Reading the interface of a minibinder against a DUF4878 protein

The target, a DUF4878 domain-containing protein from Flavobacteriaceae: MKNLIMILLVVLSVSCNGQDNNMKDTPIVTVIKLQSSEALLNFDEAKKYIDVEKVFGENPESKKSPQEEWKEMVTFFYNLGDNKKFTNQFKYFNYNITETIDVSNAKVKFAAINQDSHIKEIIYSLDKIKDRWKVTNIQYVN

The starting binder, 74 residues long: DEAIERLLDRLKEVYVSLIRRLMIQYVDQYSYYDDDDDDDGGTTTRTYNFDDLDEQLKRLQAAYQRAREAIEAA

The binder's first helix lies against target residues including I28, I32, S36, L40 and F90. Its strand pairs with target I97, E99 and I101, and its second helix meets target F86, Y92 and F93. Every structure and change in binding here is computed, not measured. Each round makes swaps in the working design, the best binder so far.

Q: Evaluate M23→L, Y48→A and R66→G: is the predicted binder better, worse or equivalent?

A: Worse. In the first helix, L23 keeps target I32 but loses Y92. On the strand, A48 keeps its backbone hydrogen bond to target I97 but no longer reaches I28. Lost hydrophobic cover may be responsible, though glycine could also loosen the second helix.

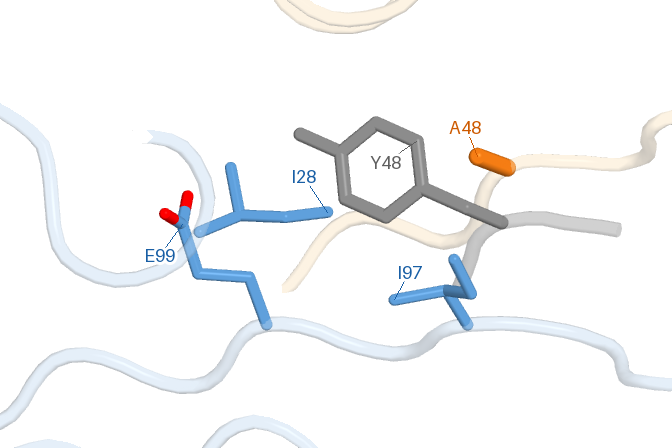
Y48→A with target I28, I97 and E99; close-ups show the old side chain gray, the new one orange and target residues blue. These views use one predicted model apiece and draw its polar contacts as dashes; a bond that most other predictions lack is treated as absent in the text.

Q: What do V14→P, R66→Q and R68→F do to the complex's predicted strength?

A: They weaken it. Binder V14 rests against target V10, V11 and V14, whereas proline makes no lasting contact and probably distorts the first helix. In the second helix, F68 gives up target K84, and position 66 had little contact to lose.

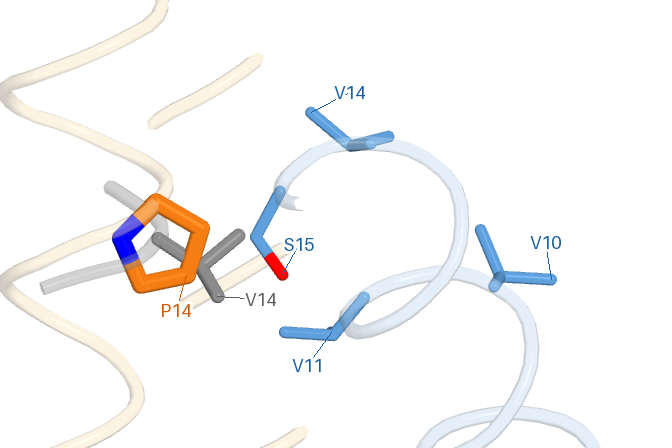
V14→P with target V10, V11, V14 and S15.

Q: How does predicted binding come through K12→Y, V27→I and L57→I?

A: About intact. Y12 trades target F86 for A39, L40 and Y78, hydrogen-bonding to the A39 backbone. I27 adds target I32, and I57 keeps F93. Binder Y15 and Y64 lose F86, so gains and losses may cancel.

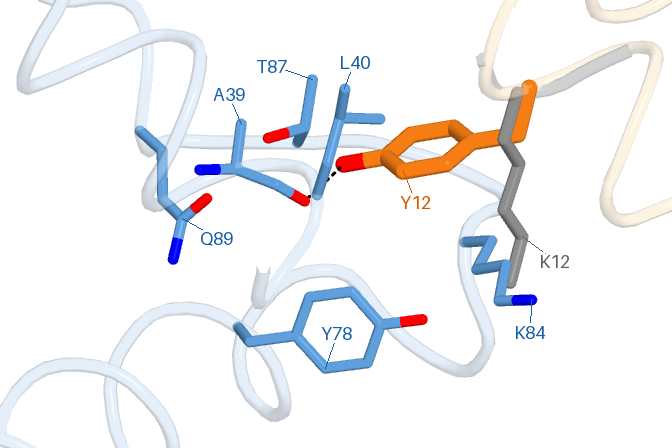
K12→Y with target A39, L40 and Y78, the old binder laid onto the new pose.

Q: Is the I19→T, V27→T, T47→Y variant predicted to bind more strongly or more weakly than the working design?

A: Neither; it is equivalent. T19 still meets target F90, and T27 keeps I28 while its backbone hydrogen-bonds to K24. On the strand, Y47 leans on target T98. Threonine's branched shape may let it stand in for both hydrophobic residues.

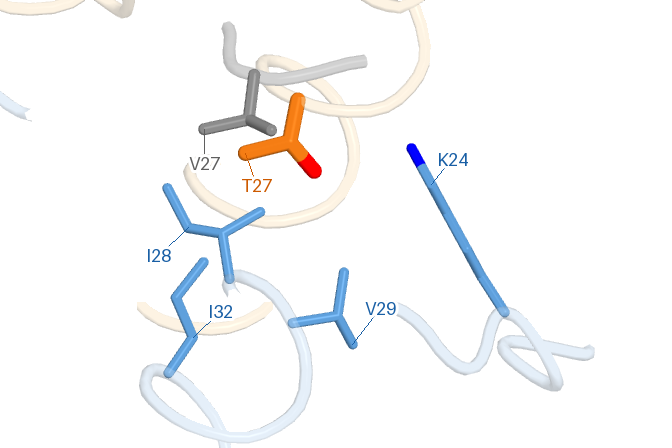
V27→T with target K24, I28, V29 and I32.

Q: State whether V14→L is favourable or unfavourable for predicted binding.

A: Neither; it looks neutral. Leucine keeps target V11 and V14 but loses V10, while binder K12 and R68 gain hydrogen bonds to the target backbone. Extra bulk here seems to buy nothing.

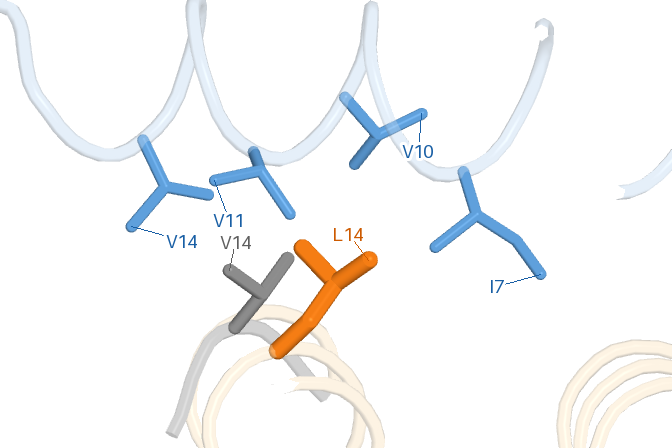
V14→L with target I7, V10, V11 and V14.

Q: Evaluate R10→E, V16→L and R68→K: better, worse or equivalent in prediction?

A: Worse. The binder cannot be placed reliably, so new contacts are unknown. Binder R10 had no stable partner and R68 met target K84. V16 sat against target S36, L40 and F90, where leucine may fit poorly.

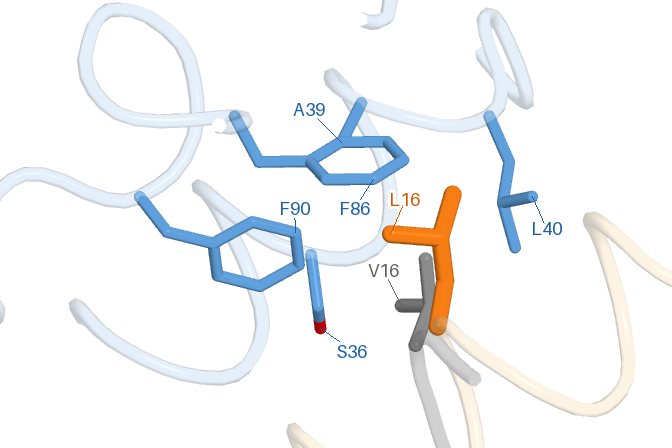
V16→L with target S36, L40 and F90.

Q: What do V16→I, D28→G and F50→V do to predicted binding strength?

A: Nothing notable, though the binder shifts. I16, branched near the backbone like valine, keeps target S36 and L40 and trades F90 for A39. G28 forfeits the salt bridge to target K24, and V50 keeps I97 but loses Y92. A new salt bridge from binder K12 to target D82 may compensate.

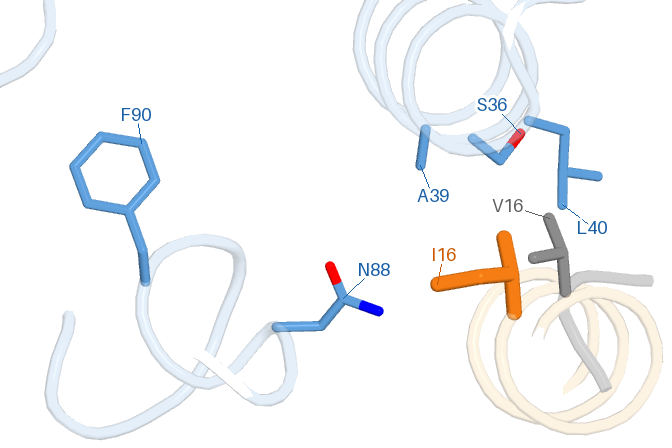
V16→I with target S36, A39, L40 and F90.

Q: How does predicted binding come through D28→P, D54→E and R68→M?

A: It weakens, and no dependable pose emerges. Binder D28 paired with target K24, R68 touched K84, and D54 had no regular partner. Since the glycine variant tolerated losing that salt bridge, proline's backbone strain or the loss of R68 is a likelier cause.

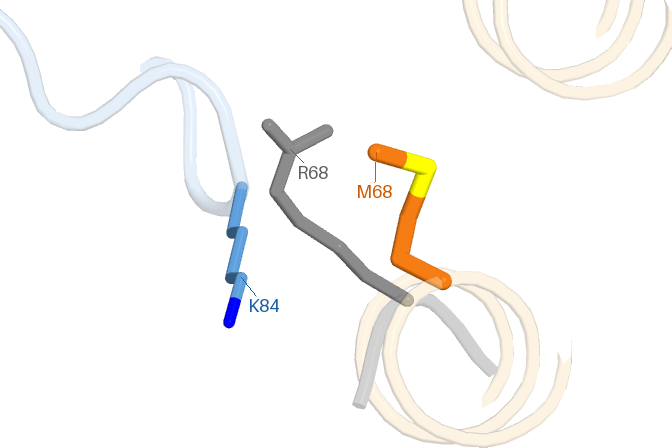
R68→M with target K84.

Q: Is the V14→A, S17→L, R21→D variant a stronger or weaker predicted binder than the working design?

A: A stronger one, and it becomes the working design. Along the first helix, A14 keeps only target V14, and D21 gives up N17. Where S17 made scant contact, L17 reaches target L40, and binder V16 gains A39. That added hydrophobic contact plausibly helps, though no swap is tested alone.

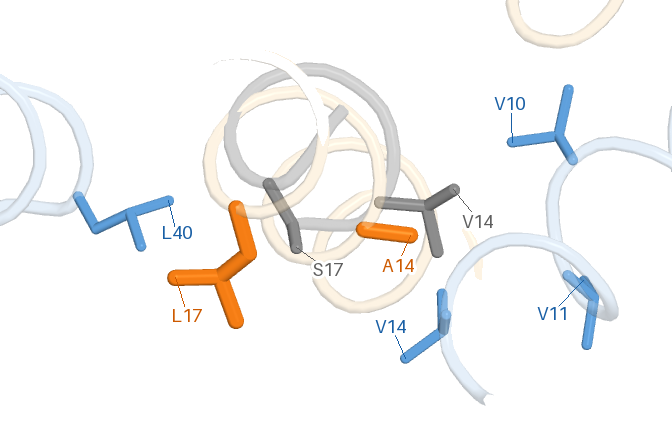
V14→A and S17→L with target V10, V11, V14 and L40.

Q: State whether L17→F, Y64→D and I71→V are favourable or unfavourable for predicted binding.

A: Strongly unfavourable, with no trustworthy placement. Binder L17 lay against target L40, Y64 against F86 and I71 against I7. Phenylalanine may crowd the first spot, and aspartate brings charge to the hydrophobic second.

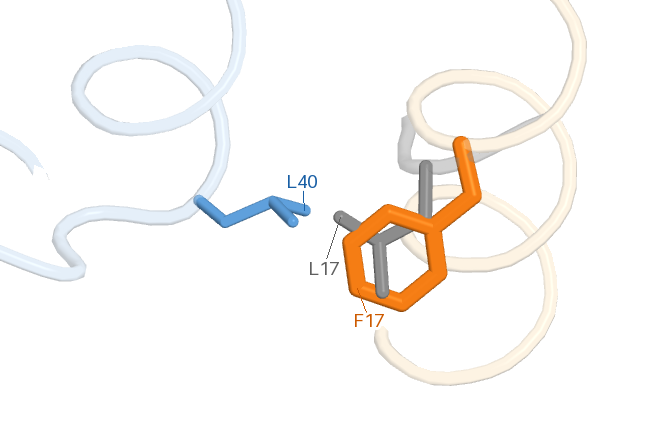
L17→F with target L40.

Q: Evaluate R10→E, L18→A and L57→Y: is the predicted binder better, worse or equivalent?

A: Better, and all three are carried forward. The binder repositions, with A18 settling against target V14. Y57 retains target F93, perhaps benefiting from ring-to-ring contact. E10 has no lasting partner, and its presence here suggests it did not alone cause the earlier setback.

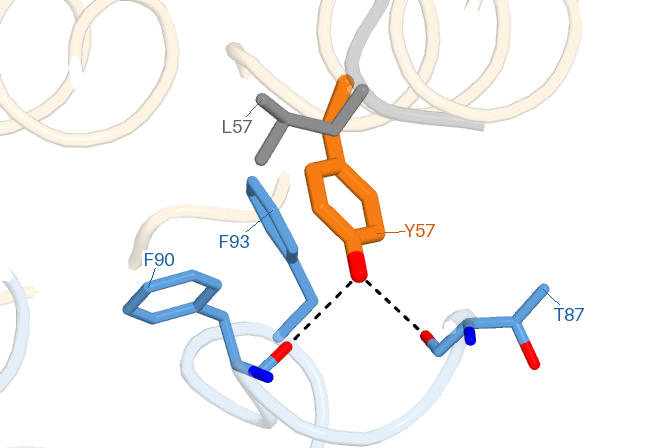
L57→Y with target T87, F90 and F93.

Q: What do K12→I, Y15→F and V27→L do to the complex's predicted strength?

A: They weaken it. Binder K12 now hydrogen-bonds to target Y78 and forms a salt bridge with D82; isoleucine merely touches F86. F15 keeps target F86, and L27 adds I32. Losing the polar contacts seems the likeliest cost, as the earlier tyrosine at 12 could still hydrogen-bond.

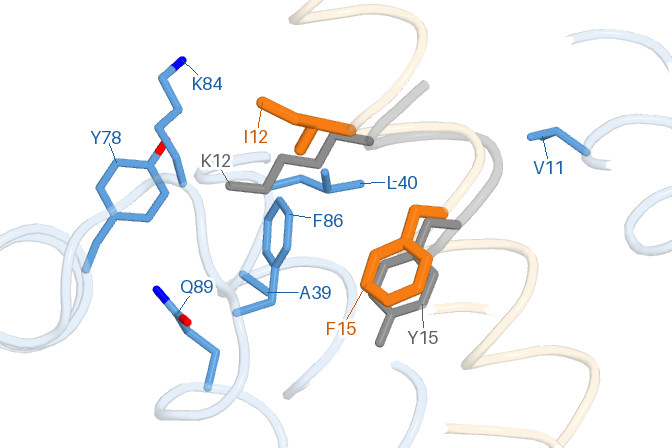
K12→I and Y15→F with target Y78 and F86.

Q: How does predicted binding come through E13→D, Q61→R and A63→H?

A: It weakens. D13 keeps target L40, while in the second helix neither R61 nor H63 finds a partner, and binder A67 loses target I7. These small contact changes do not clearly explain the result.

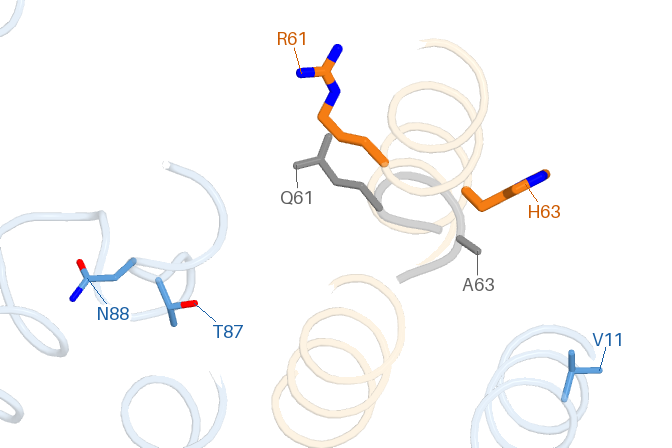
Q61→R and A63→H with target V11, T87 and N88.

Q: Is the D51→R variant a stronger or weaker predicted binder than the working design?

A: A stronger one, and the swap is kept. Early in the second helix, aspartate only grazed target F93. Arginine lies along F93 and I113 and hydrogen-bonds to N96, so its long stem and polar tip both appear useful. The gain comes despite binder Y64 losing target F86.

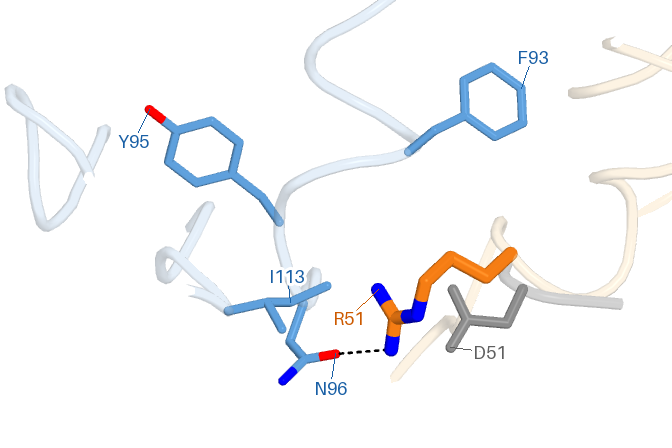
D51→R with target F93, N96 and I113.

Q: State whether Q25→V, T44→L and A70→I are favourable or unfavourable for predicted binding.

A: Neither; they look neutral. On the strand, L44 keeps the backbone hydrogen bond to target I101, which needs no particular side chain. V25 and I70 only brush the target. Binder V27 gains target I32, while R46 loses its salt bridge to E99.

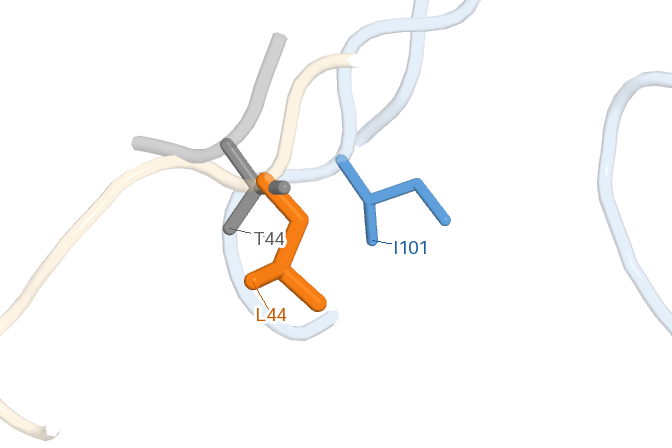
T44→L with target I101.

Q: Evaluate I71→M: better, worse or equivalent in prediction?

A: Worse. Late in the second helix, neither residue holds a target contact in this design. Binder R46 loses its salt bridge to target E99, but the previous variant tolerated that, so the cause is unclear.

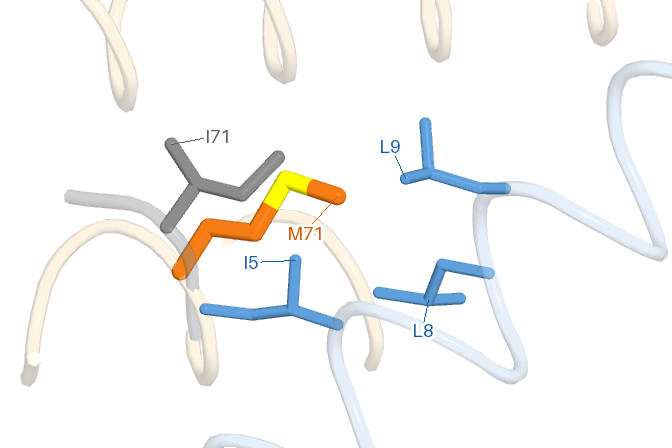
I71→M with target I5, L8 and L9.

The best design carries R10→E, V14→A, S17→L, L18→A, R21→D, D51→R and L57→Y. It is predicted to bind far better than the start, with a confidently modelled interface.

Its sequence: DEAIERLLDELKEAYVLAIRDLMIQYVDQYSYYDDDDDDDGGTTTRTYNFRDLDEQYKRLQAAYQRAREAIEAA

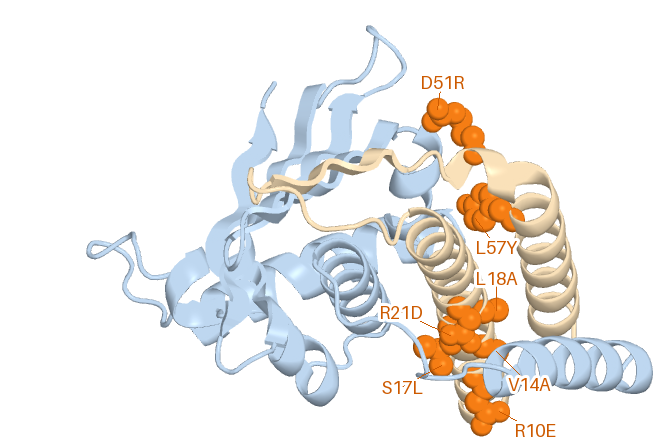
The final complex, target pale blue and binder pale orange, with side chains that differ from the start as orange spheres.

The predictions favour a first helix with medium-sized hydrophobic residues at binder 16 and 17 against target L40, and M23, I24 and V27 covering target I28 and I32. Alanine suffices at binder 14 and 18, while lysine at 12 suits target D82. Binder strand positions 44, 46 and 48 pair through the backbone with target I101, E99 and I97, and Y48 adds its ring against I28. Around target F93, the favoured arrangement is aromatic residues at binder 50 and 57 and arginine at 51, the only gain traced to a single swap.

The predictions argue against methionine at binder 71. Less certainly, since these swaps came in groups, they disfavour proline in the first helix, isoleucine at 12, leucine at 16, phenylalanine at 17, alanine at 48, aspartate at 64 and replacing R68.